# Designing an antibody against a Methylobacterium DUF6616 family protein

The binder covers a mostly helical surface on a DUF6616 family protein from an unclassified Methylobacterium. Alanines and leucines form a nonpolar patch there, bordered by serines, a histidine, a glutamine and several charged side chains.

Target sequence: MSHYLIELYTAKPAWLALSQDEREHFLSAIDSAMPLLSKAGVEPMTFGRVDPSQRHPASHSFYAVWRCRDEAALEALVSGIAQSGWHDHFDTINACGEGVGLIDHLSQLGDLA

The binder is an antibody Fv, made of the variable domains of a heavy chain (HC) and a light chain (LC).

Starting design: VH: EVQLVQSGAEVKKPGASVKVSCKASGYSFSPLIMHWVRQAPGQGLEWMGRIFFPFDDTNYAQKFQGRVTMTRDTSISTAYMELSRLRSDDTAVYYCARINLDYWGQGTLVTVSS VL: QSVLTQPPSVSEAPRQRVTISCSGSSSNIGRLNIHWYQQLPGKAPKLLIYYANKRPAGVSDRFSGSKSGTSASLAISGLQSEDEADYYCAALDKNDGTVVFGGGTKLTVL

In silico complex, binder last:
Amino acid sequence: MSHYLIELYTAKPAWLALSQDEREHFLSAIDSAMPLLSKAGVEPMTFGRVDPSQRHPASHSFYAVWRCRDEAALEALVSGIAQSGWHDHFDTINACGEGVGLIDHLSQLGDLA
Amino acid sequence: EVQLVQSGAEVKKPGASVKVSCKASGYSFSPLIMHWVRQAPGQGLEWMGRIFFPFDDTNYAQKFQGRVTMTRDTSISTAYMELSRLRSDDTAVYYCARINLDYWGQGTLVTVSS
Amino acid sequence: QSVLTQPPSVSEAPRQRVTISCSGSSSNIGRLNIHWYQQLPGKAPKLLIYYANKRPAGVSDRFSGSKSGTSASLAISGLQSEDEADYYCAALDKNDGTVVFGGGTKLTVL
Repeated sequence: MSHYLIELYTAKPAWLALSQDEREHFLSAIDSAMPLLSKAGVEPMTFGRVDPSQRHPASHSFYAVWRCRDEAALEALVSGIAQSGWHDHFDTINACGEGVGLIDHLSQLGDLA
Repeated sequence: EVQLVQSGAEVKKPGASVKVSCKASGYSFSPLIMHWVRQAPGQGLEWMGRIFFPFDDTNYAQKFQGRVTMTRDTSISTAYMELSRLRSDDTAVYYCARINLDYWGQGTLVTVSS
Repeated sequence: QSVLTQPPSVSEAPRQRVTISCSGSSSNIGRLNIHWYQQLPGKAPKLLIYYANKRPAGVSDRFSGSKSGTSASLAISGLQSEDEADYYCAALDKNDGTVVFGGGTKLTVL
């Protein structure tokens, strides 16, 4: 069963204070980790800017959507993001878990106590 | 600041094993990728292998395959390198270095002598 | 197995420019991430240049790097006595996380 990570994030003052060279150096570490994460079953699906004009918008500036082959891949991705120092630079909230189809999801909602 | 602090010098006899530790600074993050590099006296740098912390994935240089084991403990941001069946030509300073080898530990001298 | 070749030593007078070469024997150095390290006597190596031509914060602009085809170069301008050190190139293969070091080059300032 596929697992998913959805991130919403906004740059912190610490990121904004970095020079362009310092930003590139940090981002090079993420680039180095991606092939190893792919070996673990992590697939980057899509990334973008949050559109604040939609109803009920997130207050964060960006989003990321990741698909993971299994729970171990999801744990590797979450651990890798934390270990990169990402959270020192970006204020992030995560939603993650096992994916289900719409019908099963409606049952989850209906079964709430 | 990122700091990598390695365990102290070791003196070993041929045939023994050595395990060197490398702890990343606990205030910012654990290492993502840790490399181990050694340098024999008067010689150049020699890459031994690396471990990927998030998935516990390793890749060892062919020369050390079967003698080296790299492990990690993500809860204390620490990497370990164990080299077995030591011989005199394993005498070297052993370094850890993270990610793109951008930060290095202070080095650990391992002396193998009879 | 990749091999990186550096001259064993180079020397040049103070205030002049020196170039240290790093060439692959049979590998495609162009697909690899090339880094340069300075090692002062008794010290750990220090990152000097990453991705062939980028300097981390705190590294003087007297140091520059380039890559072409099967070779990479480190250039040091305005040579100073404190530049005397061993210099290593390294090729990082990000696809499998492997690293190969050059043999190192001892720089002597006159």

Every structure and binding outcome here comes from computer prediction, and none is measured. Numbering is sequential along each chain and follows no antibody scheme. Binder residues are marked HC or LC, and unmarked residues belong to the target. Each variant is built on the best design so far and compared with it.

Variant 1. Problem: What happens with HC S to H at position 28, I to T at 33 and F to I at 55, plus LC Y to K at 50? Solution: The set is predicted to be highly damaging, and no reliable complex emerges. In the starting design, HC I33 rests on target S32 and L36, HC F55 on A40 and A76, and LC Y50 hydrogen-bonds to the backbone of D21 and H25. HC S28 only grazes D88. Lost packing may matter, but no single mutation can be blamed. The starting design stays.

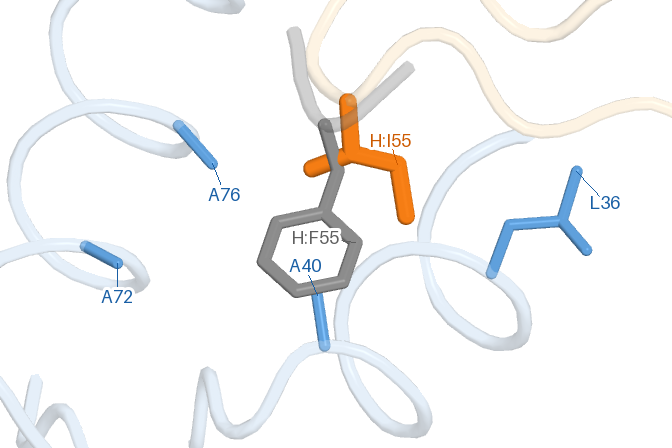
HC F to I at position 55 beside target L36, A40, A72 and A76, with the old side chain gray, the new one orange and target residues blue. The close-ups each come from a single predicted structure, whose polar contacts are dashed; the text goes by what most predictions agree on, which may be fewer bonds.

Variant 2. Problem: How about HC D to S at position 57, with LC Y to F at 50, K to R at 94 and N to S at 95? Solution: The predicted effect is strongly negative, and the set is dropped. The binder cannot be placed with confidence, leaving only the old contacts as clues. The mutations remove the charge pairing HC D57 with target K39, along with the hydroxyl of LC Y50. They also alter LC K94, the salt-bridge partner of D31, and LC N95, which skims P35 and L36.

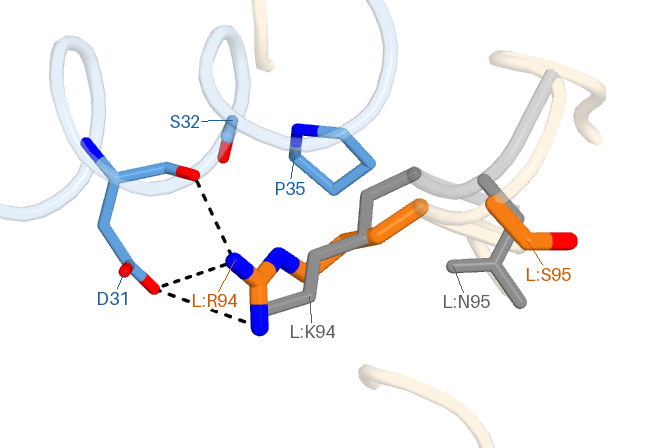
LC K to R at position 94 and N to S at 95, with target D31, S32 and P35.

Variant 3. Problem: What do HC F to T at position 55 and I to T at 99 do? Solution: They are predicted to be highly advantageous, and both are carried forward. HC T55 only brushes target A40 and A76, where the phenylalanine packed, while HC T99 keeps the contact with A29. Elsewhere, HC N100 gains a hydrogen bond to the backbone of target S28, and HC I33 leaves S32. Smaller, more polar side chains may let the loops settle better, though the two mutations cannot be separated.

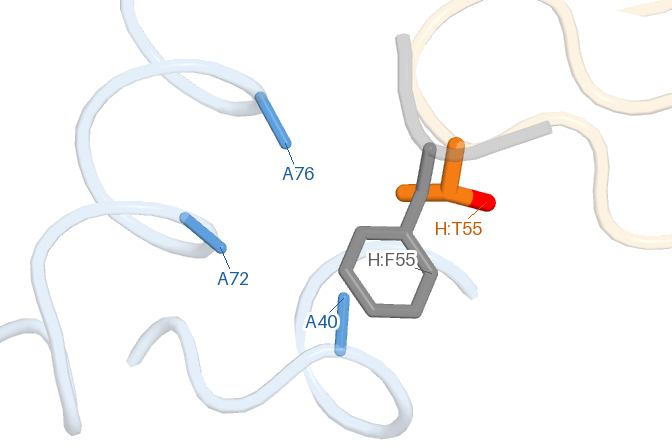
HC F to T at position 55, with target A40, A72 and A76.

Variant 4. Problem: What follows from HC L to K at position 32 and R to K at 50? Solution: The pair is predicted to be severely damaging and is discarded, with no dependable binding pose. HC L32 normally nestles against target A33, G80, Q83 and S84, and HC R50 lies on L36. Burying a lysine's charge in the leucine's place is plausibly costly.

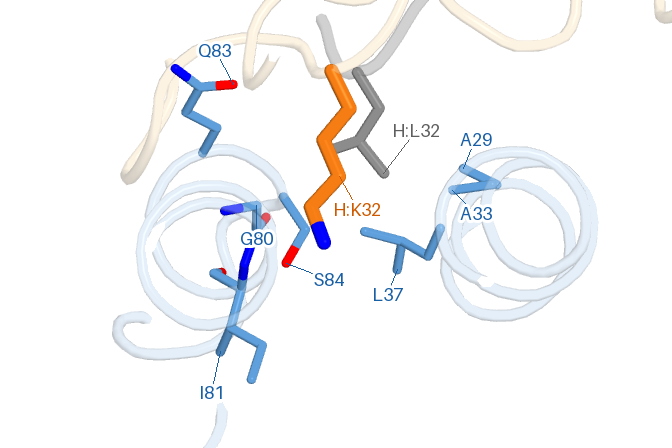
HC L to K at position 32, laid onto the earlier design's pose, with target A29, A33, L37, G80, I81, Q83 and S84.

Variant 5. Problem: How do HC S to H at position 30 and T to H at 55 fare? Solution: Their predicted effect is strongly negative, so neither is kept. HC S30 sits against target Q83, and HC T55 lightly touches A40 and A76. Histidine rings may crowd these spots, but the modelled complex is too uncertain to tell.

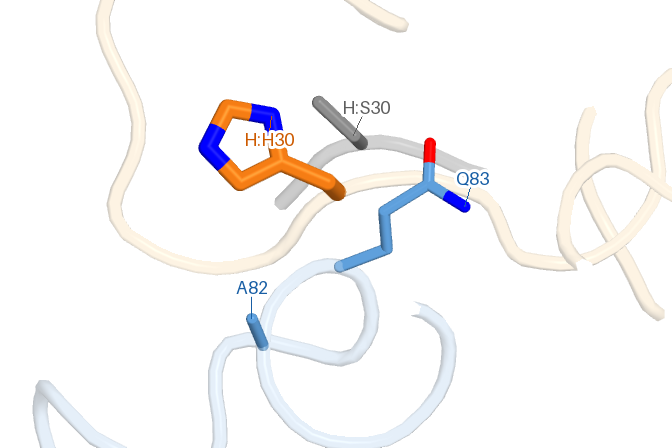
HC S to H at position 30, with target A82 and Q83.

Variant 6. Problem: What about HC R to S at position 50, F to M at 53 and Y to P at 103, with LC Y to V at 51? Solution: This variant is predicted to be very damaging and is set aside without a credible pose. Valine cannot reproduce the hydrogen bond from LC Y51 to target D31, and may lose its packing on S28. Serine lacks the reach of HC R50 toward L36. HC F53 and HC Y103 only graze Q83 and H25, respectively, though proline could distort its loop.

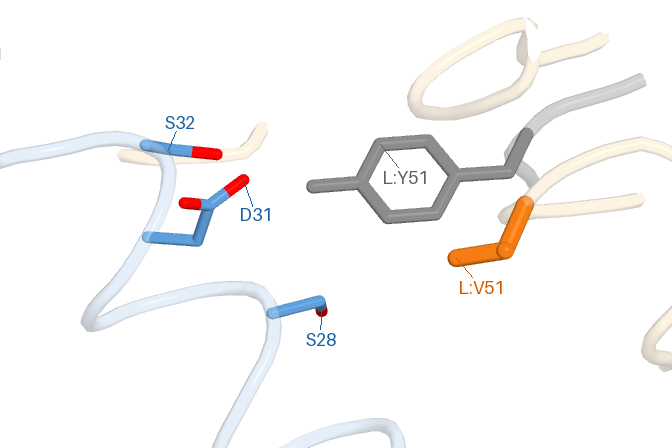
LC Y to V at position 51, with target S28, D31 and S32.

Variant 7. Problem: What comes of HC S to R at position 28, S to I at 30 and T to I at 55, plus LC R to N at 55? Solution: A large negative effect is predicted, and the best design so far stands. HC R28 loses the serine's hydrogen bond to target D88, HC I30 loosens the contact with Q83, and LC N55 gives up a faint touch on D21. HC I55 restores packing on A40 and A76, but any benefit from that fails to rescue the set.

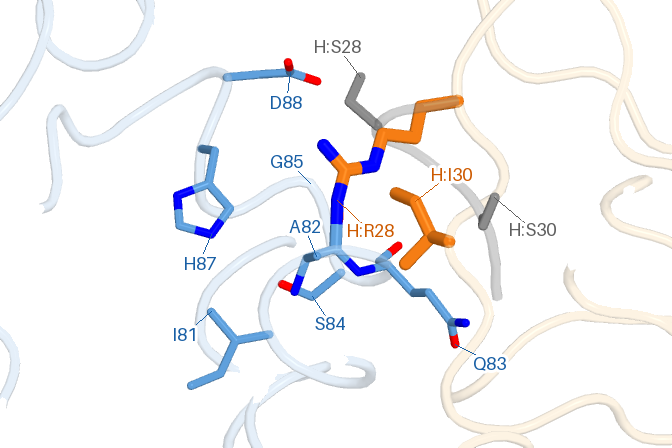
HC S to R at position 28 and S to I at 30, with target residues including Q83, S84, G85 and D88.

Variant 8. Problem: What if the HC takes S to N at position 28, F to L at 52, T to P at 55 and D to Y at 57? Solution: The combination is predicted to be highly damaging, yields no trustworthy pose and is dropped. It removes the HC F52 ring from target A33, L36 and L37, and the HC D57 charge opposite K39. It may also disturb the hydrogen bond from HC S28 to D88, while proline could reshape the loop near A40 and A76.

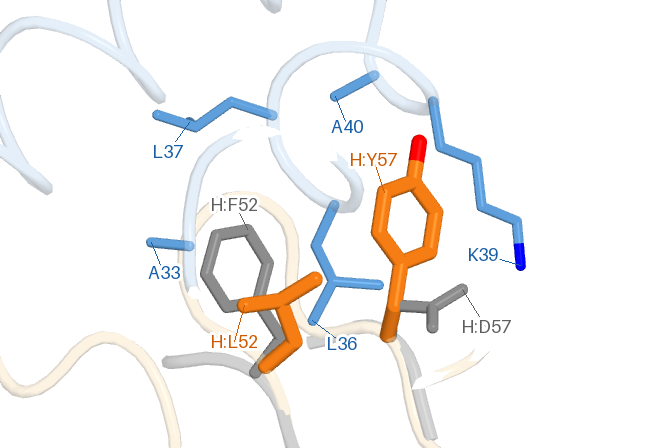
HC F to L at position 52 and D to Y at 57, laid onto the earlier design's pose, with target A33, L36, L37, K39 and A40.

Variant 9. Problem: How does the design respond to HC P to I at position 31 and N to I at 100? Solution: The predicted effect is positive, and both mutations join the best design so far. HC I31 forms a backbone-to-backbone hydrogen bond with target Q83, which the proline hardly touched. Proline has no backbone NH and restricts loop shape, so its removal may permit this bond. HC I100 gives up hydrogen bonds to target S28 and S32, and HC F52 leaves A33. Meanwhile, HC S30 and LC Y50 gain bonds to the backbone of S84 and H25, respectively. The credit belongs to the pair.

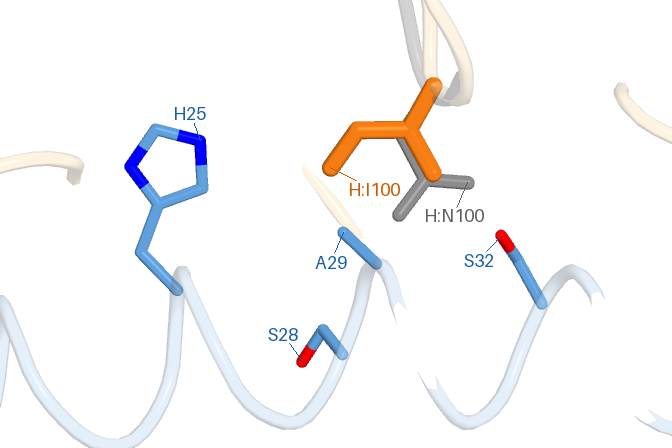
HC N to I at position 100, with target H25, S28, A29 and S32.

Variant 10. Problem: What is the effect of LC Y to Q at position 50 and Y to D at 51? Solution: It is predicted to be strongly negative, so the tyrosines stay. Together they cover target H25 and S28 and hydrogen-bond to the backbone there. LC Q50 offers just a hydrogen bond to S28, LC D51 makes no lasting contact, and HC I31 loses its bond to Q83. This helix appears to favor broad rings over smaller polar groups.

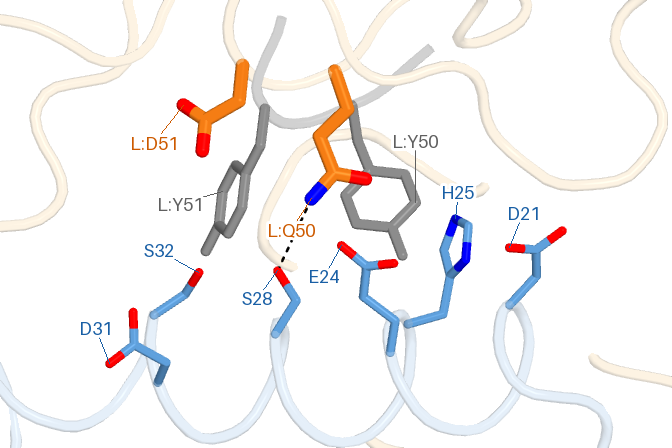
LC Y to Q at position 50 and Y to D at 51, with target D21, E24, H25, S28, D31 and S32.

Variant 11. Problem: Where do HC S to R at position 28 and F to M at 53 lead? Solution: They are predicted to be damaging and are not kept. HC R28 trades a hydrogen bond with target D88 for a salt bridge, and HC M53 grazes Q83 as the phenylalanine did. However, HC S30 loses its bond to the S84 backbone. The new charge pair may not repay a disturbance to the loop.

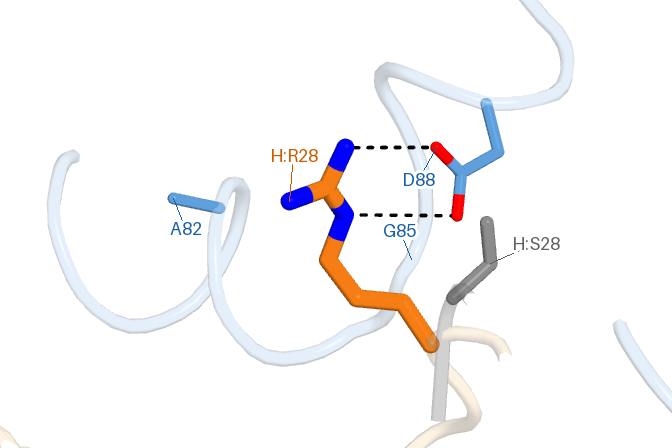
HC S to R at position 28, with target A82, G85 and D88.

Variant 12. Problem: How about HC F to W at position 52 with LC K to Y at 94? Solution: The predicted effect is strongly negative, with no convincing pose, and both are discarded. HC F52 fits against target L36 and L37, where tryptophan may be too large. LC K94 lies along S32 and P35 and forms a salt bridge with D31, which a neutral tyrosine cannot make.

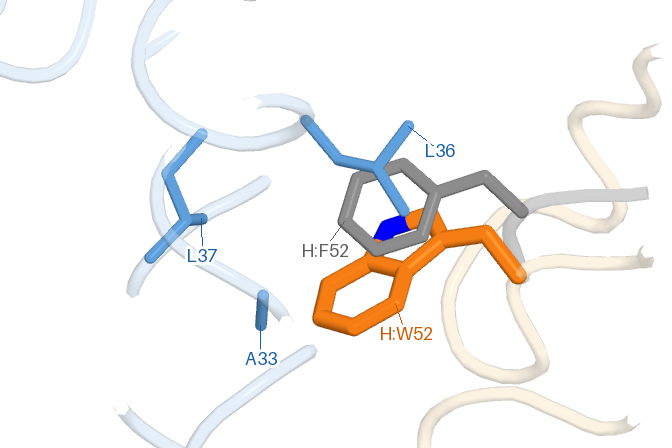
HC F to W at position 52, with target A33, L36 and L37.

Variant 13. Problem: What happens with HC S to N at position 28 and P to M at 54? Solution: The pair is predicted to be very damaging and is left behind. HC N28 touches target D88 without the serine's hydrogen bond. HC M54 keeps G80 but exchanges A76 for L37. HC L32 also comes away from G80 and Q83, and HC I31 loses its backbone bond, suggesting that the longer side chains displace their neighbors.

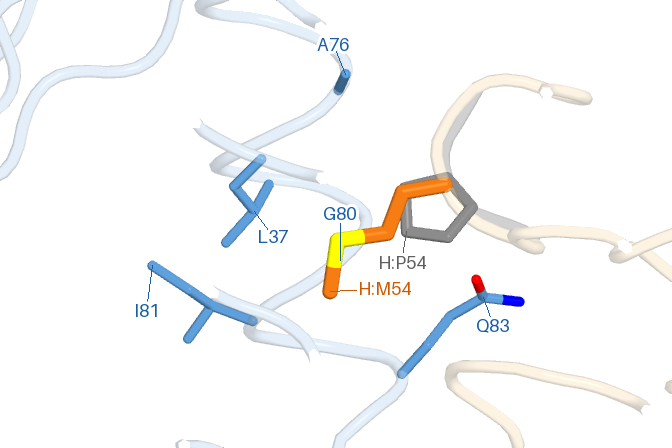
HC P to M at position 54, with target L37, A76, G80, I81 and Q83.

Variant 14. Problem: What do HC D to P at position 102 and LC Y to M at 50 bring? Solution: A strongly negative effect is predicted, and the best design so far is unchanged. Both original residues pack against and hydrogen-bond to target H25, while neither replacement holds a steady contact. LC Y51 also lets go of target S28, so this side of the interface seems to loosen as a whole.

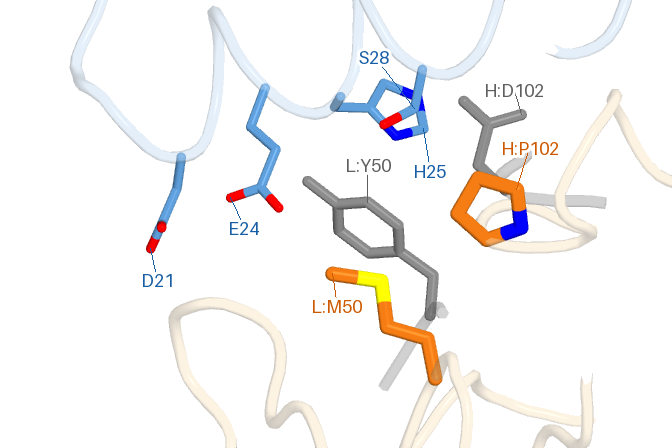
LC Y to M at position 50 and HC D to P at 102, with target D21, E24, H25 and S28.

Variant 15. Problem: What results from HC F to S at position 29, with LC N to D at 53, P to L at 56 and N to E at 95? Solution: The set is predicted to be advantageous, and all four are carried forward. LC L56 packs against target H25 and LC E95 against P35, where their predecessors made only glancing contact. HC Y103 also closes onto H25. HC position 29 and LC position 53 have no stable target contact before or after. Fuller packing around the two target rings is a plausible explanation, though no mutation is tested alone.

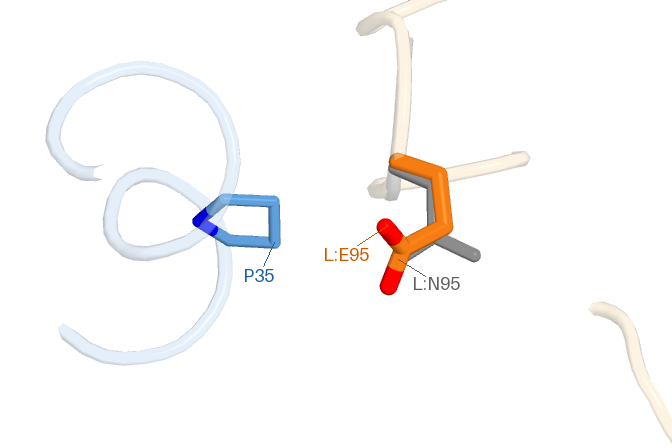
LC N to E at position 95, with target P35.

Variant 16. Problem: How do HC S to T at position 30 and LC G to L at 97 fare? Solution: They are predicted to be tolerated, with essentially no change, and are not adopted. HC T30 shifts its packing from target S84 to Q83 and hydrogen-bonds to the backbone of Q83 and G85. LC L97 firms up a faint contact with L36. Losses appear to cancel these gains: HC I31 no longer bonds to Q83, HC I33 leaves L36, and LC K94 loses its salt bridge with D31.

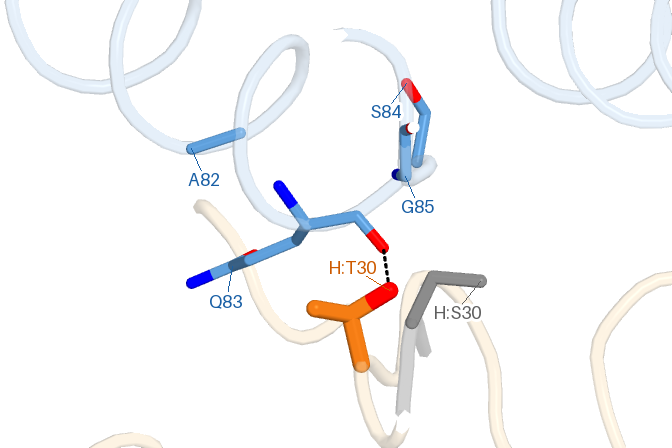
HC S to T at position 30, with target A82, Q83, S84 and G85.

The best design overall is variant 15, which also carries the mutations of variants 3 and 9. It is predicted to bind far better than the starting design, and its interface is modelled with confidence.

Final design: VH: EVQLVQSGAEVKKPGASVKVSCKASGYSSSILIMHWVRQAPGQGLEWMGRIFFPTDDTNYAQKFQGRVTMTRDTSISTAYMELSRLRSDDTAVYYCARTILDYWGQGTLVTVSS VL: QSVLTQPPSVSEAPRQRVTISCSGSSSNIGRLNIHWYQQLPGKAPKLLIYYADKRLAGVSDRFSGSKSGTSASLAISGLQSEDEADYYCAALDKEDGTVVFGGGTKLTVL

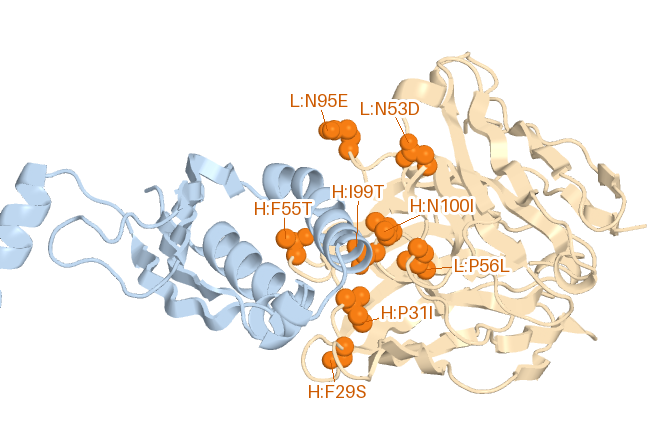
The whole final complex, with the target pale blue, the binder pale orange and side chains that differ from the start as orange spheres.

So what does this target want? Every variant combines mutations, so preferences at single positions are inferences. On the nonpolar patch around target A33, L36, L37, A76 and G80, the predictions favor closely fitted hydrophobic residues: HC L32, HC I33, HC F52 and HC P54. Nearby, they favor small threonines at HC 55 and 99, and a backbone at HC 31 that can bond to Q83.

Around target H25 and S28, the favored arrangement has tyrosines at LC 50 and 51, a hydrogen-bonding aspartate at HC 102, and packing from LC L56 and HC Y103. Complementary charges complete the interface: HC D57 with target K39, LC K54 with E24, and LC K94 with D31, while LC E95 rests on P35.

The predictions argue against putting a charge at HC 32, resizing HC F52 or HC P54, enlarging HC S28 or HC T55, and replacing HC R50, the paired LC tyrosines or the partners of K39 and D31. They favor new contacts that leave the neighboring backbone hydrogen bonds and most of the central packing in place.